# Designing a minibinder against a Pedobacter antarcticus rhodanese domain

An arginine near the start of a helix, just past a short histidine-bearing loop, marks this site on the rhodanese domain-containing protein of Pedobacter antarcticus. All structures here were computed rather than measured, and each change in binding reflects how a structure prediction model rated that variant's interface.

Target sequence: MDAPEISPADFLLIKDNPSYLVIDVREPGEMPEAKGFPFVKIPLSELQRSIPFLLQNQVILFCHAGVRSLIAAEILKEAYPNKSFFSLKGGILRLPSL

Starting binder, 88 residues: DEEKKIYALGYFADGVEELVQLYEFAEKKGKLDEKTKKLMEEKIKDIEEYAKKNGVDISVETVEEFFKSLGLDPKGAEFIIEYFKKNQ

Backbone model:
Amino acid sequence: MDAPEISPADFLLIKDNPSYLVIDVREPGEMPEAKGFPFVKIPLSELQRSIPFLLQNQVILFCHAGVRSLIAAEILKEAYPNKSFFSLKGGILRLPSL
Amino acid sequence: DEEKKIYALGYFADGVEELVQLYEFAEKKGKLDEKTKKLMEEKIKDIEEYAKKNGVDISVETVEEFFKSLGLDPKGAEFIIEYFKKNQ
Repeated sequence: MDAPEISPADFLLIKDNPSYLVIDVREPGEMPEAKGFPFVKIPLSELQRSIPFLLQNQVILFCHAGVRSLIAAEILKEAYPNKSFFSLKGGILRLPSL
Repeated sequence: DEEKKIYALGYFADGVEELVQLYEFAEKKGKLDEKTKKLMEEKIKDIEEYAKKNGVDISVETVEEFFKSLGLDPKGAEFIIEYFKKNQ
């Protein structure tokens, strides 16, 4: 698998850039609650069943520890070979407080 | 101080559980090649280093007990356990 990742530092530089779509791939109710940046929630379980329509060409995926988002990135890259998908390295727990 | 260790252990536990999911996904897709196994090993090392940085050392026995208690997929769990056996 190719597994492009984005560092927490680089994520913080682009988190509010509307050219990027940020997707939380965790299941409903997982903690900590994501806040401090725009995002949509599309659980990995849904991505495994159905590929969503995506407008943005640059997509960042995150989960708890940064491993499930690698799965999500691979699923979406197969469906959209001309878009860029990045996994947040280390997941939401490695983001500084926002 | 004990609270920091509990959080770090929880992060490690969650990370290895997610790695089992990655293993299963890659296996089912026929993408469990040497490149993917090296990626998984890099993730194990990264998660372990984070736990160690926060005061938690992970033993093979701890990992084995964790997977027994959760009943996770044996193939993915075995891959992770063998990593720790080789790198202890």

That arginine is the target's R68. Below, edited residues belong to the binder, and the residues they touch belong to the target.

## The two ends of the interface

Trial 1 made Y11->L/F25->L in helix 1. Y11 had packed against A65, L93 and R94 and hydrogen bonded to R94 and the G90 backbone, while F25 lay on M1, I71, E74 and I75. Predicted binding was greatly reduced. The pose shifted, with L11 touching only H64 and L25 only I71 and E74. Shrinking both aromatics probably loosened the helix at both ends.

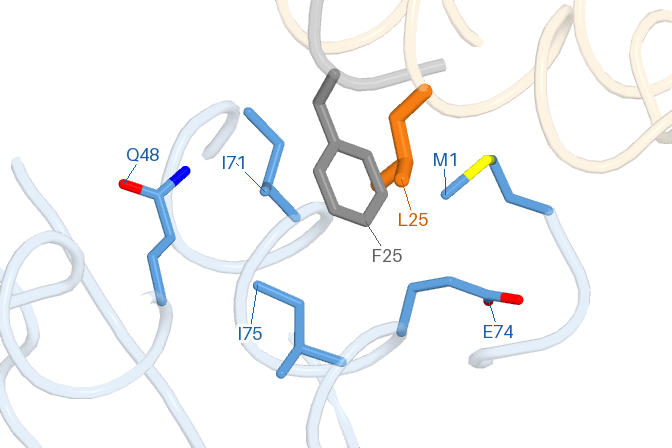
F25->L near target M1, I71, E74 and I75, with the old side chain gray, the new one orange and target residues blue. Only one of the repeated predictions is pictured each time, with dashes for its possible hydrogen bonds; the text goes by what most predictions agree on, which may be fewer bonds.

Trial 2 tried D46->Q/Y50->D in helix 2, where D46 formed a salt bridge with R94 and Y50 leaned on it. The pair was predicted to be neutral and was not kept. Q46 hydrogen bonded to the A65 backbone and D50 took over the salt bridge, suggesting that R94 could accept an acid from either position.

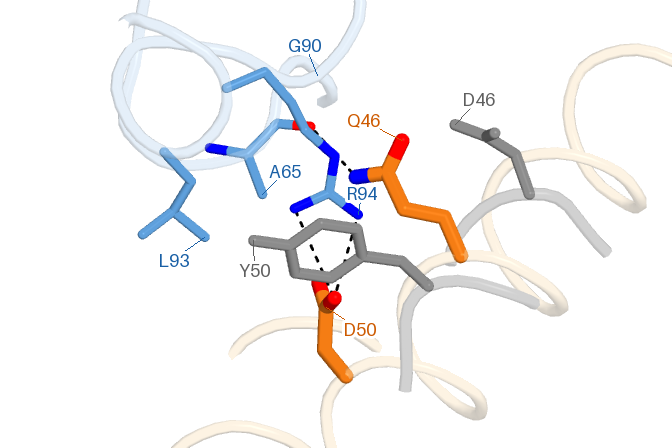
D46->Q/Y50->D beside target A65, L93 and R94.

In trial 3, K35->R/Y50->T replaced the helix 2 lysine paired with D2 and the tyrosine on R94. Predicted binding was essentially unchanged, so the starting design stayed. R35 hydrogen bonded to the M1 backbone and T50 had no stable contact. Neither original interaction seemed essential here.

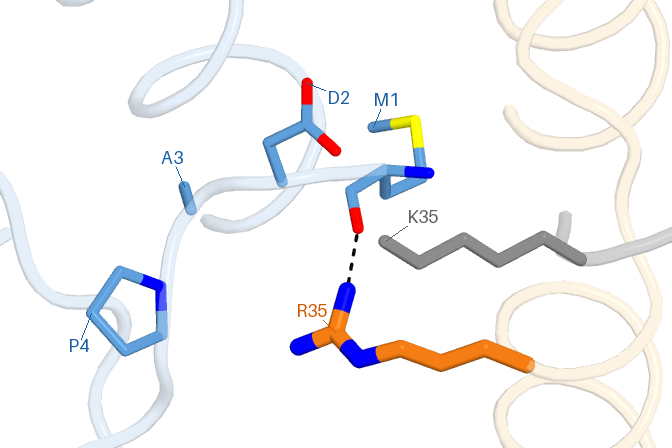
K35->R beside target M1, D2 and A3.

Trial 4 combined Y11->D/F25->W/D57->E, changing the tyrosine on A65, L93 and R94, the phenylalanine on M1, I71, E74 and I75, and a loop residue with no steady partner. It outperformed the start in silico by a wide margin and became the best design so far. D11 touched L93, W25 covered M1, I71 and E74, and E57 stayed free. The broad indole may suit that largely nonpolar patch, but the contacts do not explain so large a gain, and no single edit can take the credit.

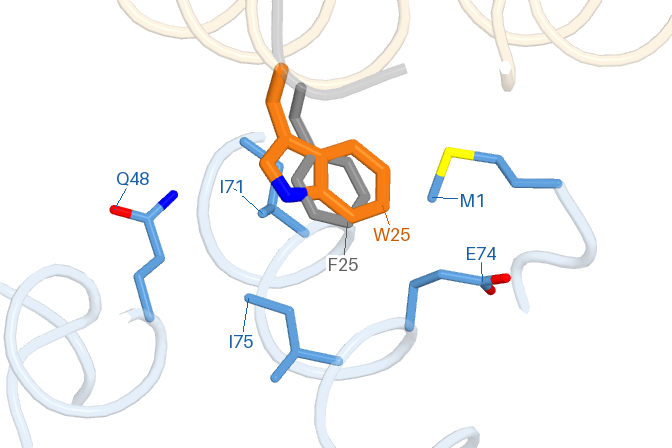
F25->W among target M1, I71, E74 and I75.

## The central loop and its surroundings

Trial 5 introduced E18->F/L19->F in the middle of helix 1. E18 had hydrogen bonded to the backbone of A65, V67 and R68 and formed a salt bridge with R68, while L19 rested on V67. The variant was predicted to bind far worse, and no reliable pose emerged. Backbone NH groups at the start of a helix welcome an anion, which phenylalanine cannot supply, though crowding at position 19 may also have mattered.

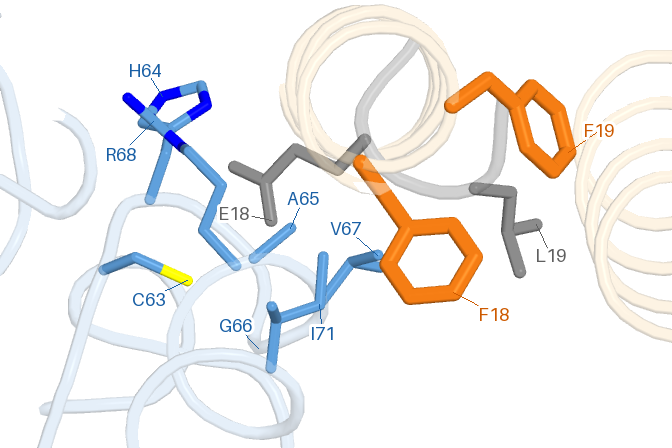
E18->F/L19->F near target H64, A65, V67 and R68.

Trial 6, E18->K/K43->F, changed the same glutamate and a helix 2 lysine that paired with E5 and lay against L70. The edits were predicted to be strongly deleterious, leaving the binder's placement uncertain. Lysine would bring positive charge toward R68 and the backbone NH groups, and F43 could not pair with E5.

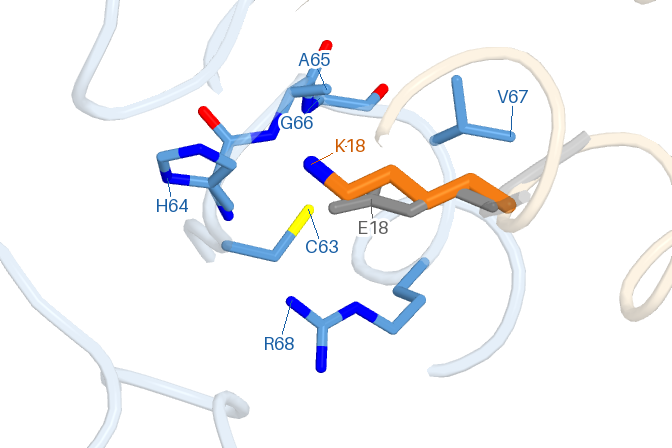
E18->K, overlaid on the earlier pose, near target A65, V67 and R68.

With D11->M/D33->R, trial 7 altered the aspartate on L93 and a loop residue that grazed M1. Predicted binding was reduced. M11 still touched L93, R33 found no lasting partner, and binder L39 lost A3. These small contact changes leave the cause unclear, although the variant did trade away negative charge.

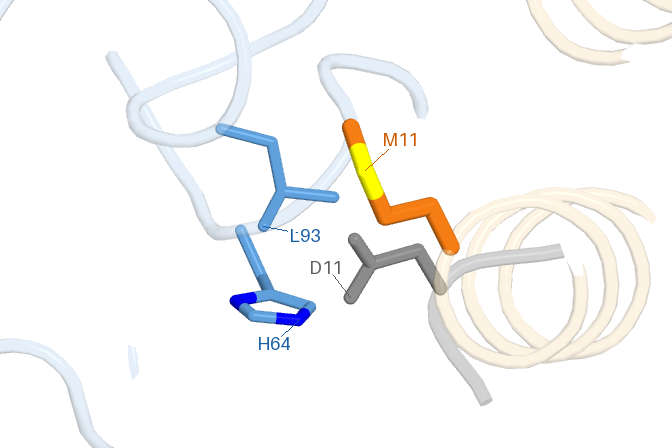
D11->M beside target H64 and L93.

Trial 8 made L19->A/L22->R. Both helix 1 leucines had packed on V67, with L22 also reaching M1 and I71. This was predicted to impair binding severely, and the model could not place the binder with confidence. Removing bulk and inserting a charge probably spoiled the hydrophobic center of the interface.

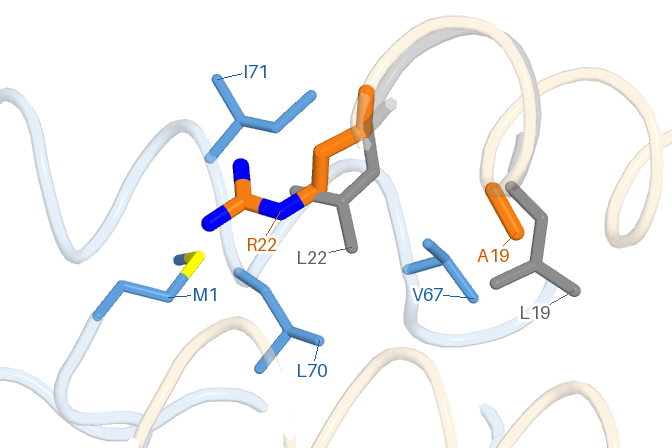
L19->A/L22->R, overlaid on the earlier pose, near target M1, V67 and I71.

Trial 9, E18->R/D46->P, replaced the glutamate at the loop backbone and R68, along with the aspartate paired with R94. It underperformed badly in silico, with no dependable pose. Arginine would face the same electrostatic mismatch as lysine, and proline could have disrupted helix 2.

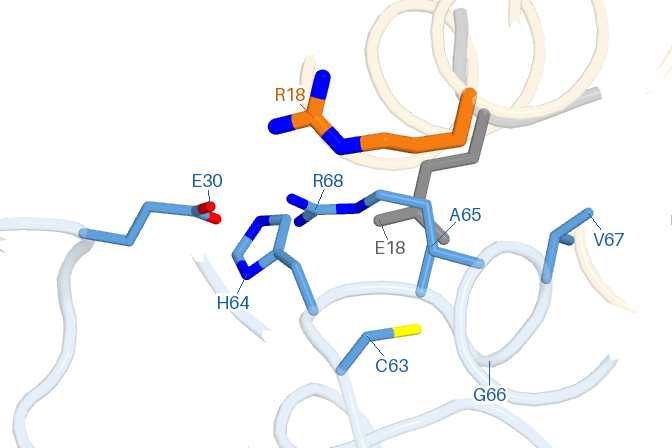
E18->R, overlaid on the earlier pose, near target H64, A65, V67 and R68.

## Packing along the two helices

In trial 10, D11->I/W25->M changed the contact with L93 and the ring over M1, I71 and E74. Predicted binding fell sharply, and the pose became uncertain. As in trial 1, position 25 had lost its aromatic ring, but in both cases position 11 changed too.

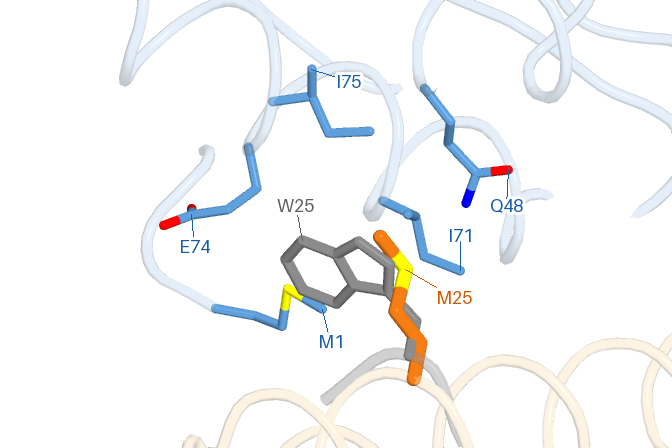
W25->M with target M1, I71, E74 and I75.

Trial 11 tested L19->N/L39->N, at the leucine on V67 and the helix 2 leucine on M1 and A3. The variant was predicted to bind worse. N19 kept touching V67, while N39 only brushed M1 and L70. Polar amides were probably poor partners for these nonpolar surfaces.

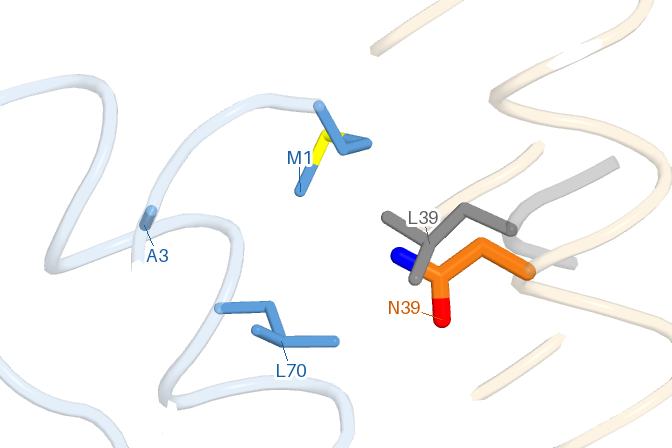
L39->N near target M1, A3 and L70.

Trial 12 brought D11->P/I47->T/Y50->R. D11 had touched L93, I47 had skimmed V67 and R94, and Y50 had packed on R94 and hydrogen bonded to the L93 backbone. Together they were predicted to be highly deleterious. P11 and T47 made no stable contacts, R50 lay on L93 close to R94, and binder D46 lost its salt bridge. Charge repulsion and a proline in helix 1 were both plausible causes.

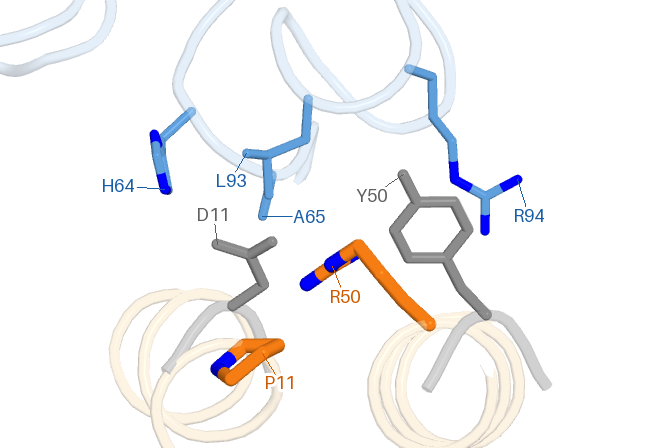
D11->P/Y50->R near target H64, L93 and R94.

## The edge beside H64 and R68

Trial 13 made D14->I/Q21->E in helix 1, where D14 hydrogen bonded to H64 and Q21 lay against R68. Predicted binding improved, and both edits were carried forward. I14 packed on H64, and E21 on R68 and I71. Binder D11 picked up a hydrogen bond to H64, and binder E18 gained one to its backbone. The helix may have seated better against the loop, helped by negative charge near R68.

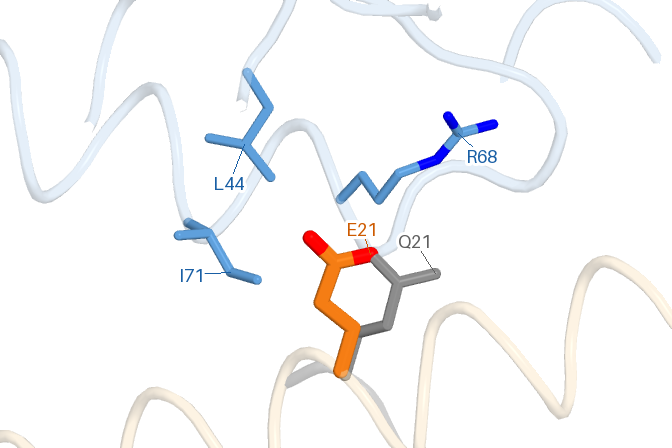
Q21->E beside target L44, R68 and I71.

Trial 14 revisited these positions with I14->M/E21->F, changing the isoleucine on H64 and the glutamate on R68 and I71. It underperformed the best design so far in silico. M14 stayed on H64, but F21 left R68 for L44 and I71, and binder E18 lost its bond to the H64 backbone. The new hydrophobic contact apparently did not make up for those losses.

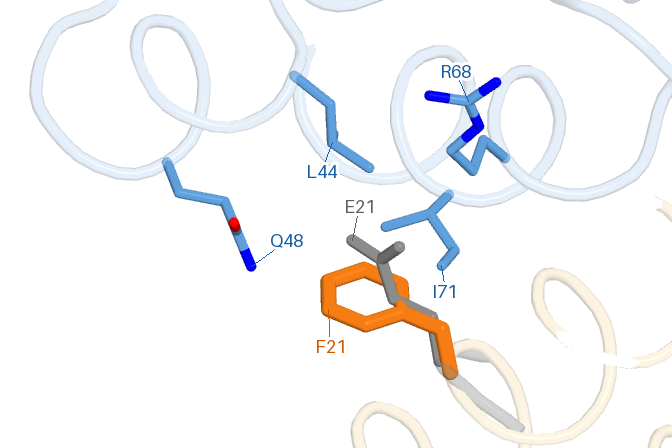
E21->F near target L44, R68 and I71.

## Helix 2 and the flank around R94

Trial 15, A13->E/K53->E, changed residues in helices 1 and 2 that had no steady target contact. It was predicted to be beneficial and became the best design so far. E53 formed a salt bridge with R94, while E13 remained unengaged. That bridge is the likelier explanation, though the edits were not tested separately.

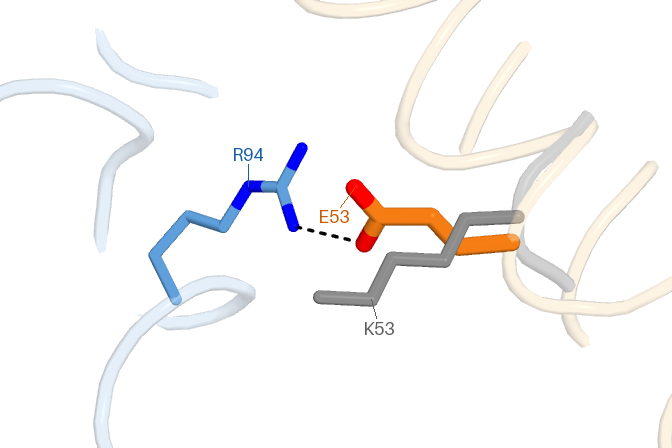
K53->E beside target R94.

Trial 16 tried D46->E/Y50->W, with D46 only grazing K89 and R94, and Y50 packed on L93 and R94. The variant was predicted to bind about equally well and was set aside. W50 kept the tyrosine's partners. E46 paired with K89 but also approached E5, so attraction and repulsion may have cancelled.

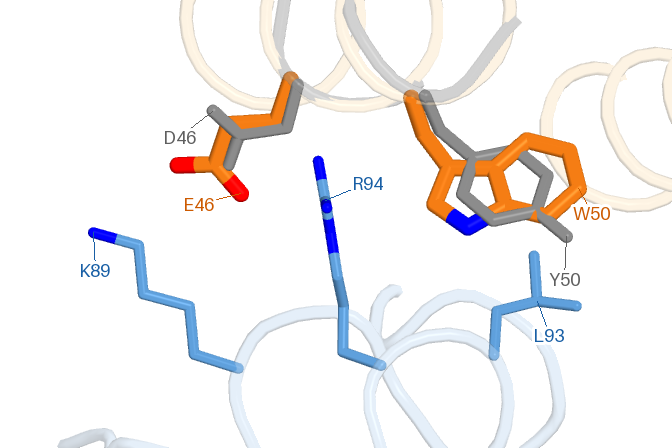
D46->E/Y50->W near target K89, L93 and R94.

In trial 17, Y50->W/I81->V changed the tyrosine on L93 and R94 and a helix 4 isoleucine with no steady target contact. Predicted binding dropped steeply, and no trustworthy pose remained. Because W50 had been tolerated alongside E46, V81 may have disturbed the binder's own packing, or W50 may have needed E46. The contacts cannot settle this.

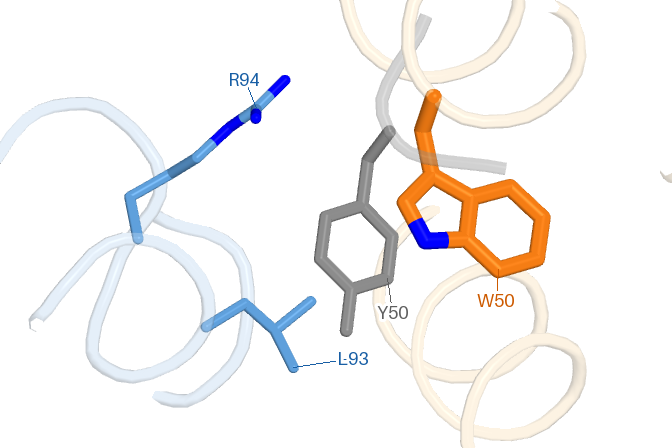
Y50->W, overlaid on the earlier pose, beside target L93 and R94.

Trial 18 combined I14->T/L39->F/Y50->Q, at residues packing on H64, on M1 and L70, and on L93 and R94, respectively. The set was predicted to impair binding greatly. Each new residue kept those partners, but binder W25 lost I75, binder K31 no longer packed on E74, and binder K35 lost its bridge to D2. The bulkier F39 may have pried that end apart, though the other edits could have contributed.

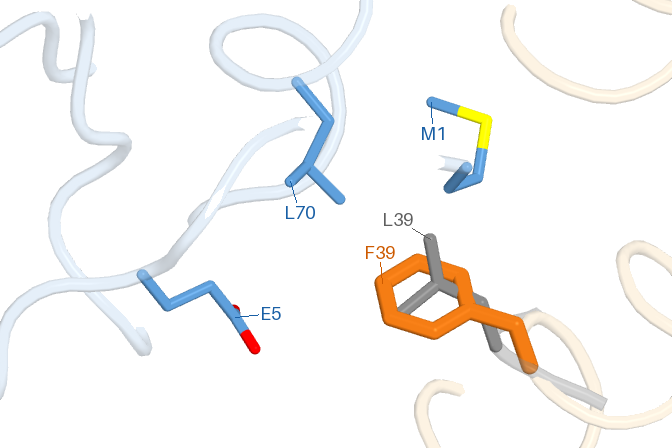
L39->F near target M1, E5 and L70.

## What this target wants from a binder

The best design overall came from trial 15 and carried Y11->D/A13->E/D14->I/Q21->E/F25->W/K53->E/D57->E. It had a confidently modelled interface and was predicted to bind far better than the start.

Final sequence: DEEKKIYALGDFEIGVEELVELYEWAEKKGKLDEKTKKLMEEKIKDIEEYAKENGVEISVETVEEFFKSLGLDPKGAEFIIEYFKKNQ

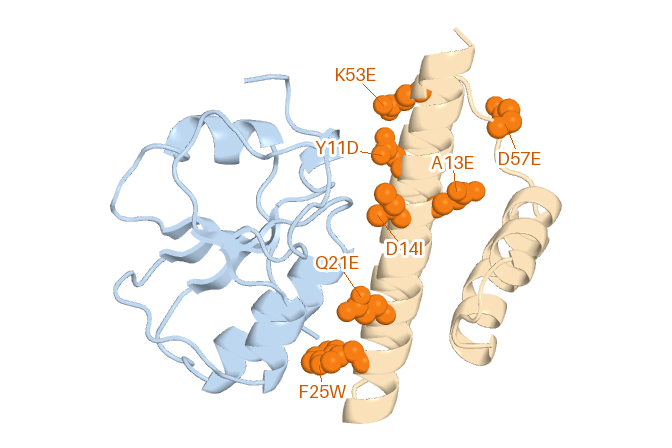
The whole final complex, with the target pale blue, the binder pale orange and side chains that differ from the start as orange spheres.

The predictions favor a glutamate at binder position 18, bonded to the target's H64 to R68 backbone and paired with R68. Beside it, they favor binder leucines at 19, 22 and 39 over the target's M1, V67, L70 and I71, and a large aromatic at 25 over I71, E74 and I75. Most of this evidence comes from combined edits, so the individual assignments are inferences.

Around that center, the favored design placed D11 and I14 against target H64, E21 against target R68, and E53 against target R94. Its K31, K35 and K43 met the target's acidic residues. Binder positions 35, 46 and 50 tolerated some substitutions, depending on the accompanying edits.

The predictions argue against replacing binder E18, putting positive charge near target R68 or R94, swapping the interface leucines for polar residues, losing the ring at position 25, and placing proline in either contacting helix.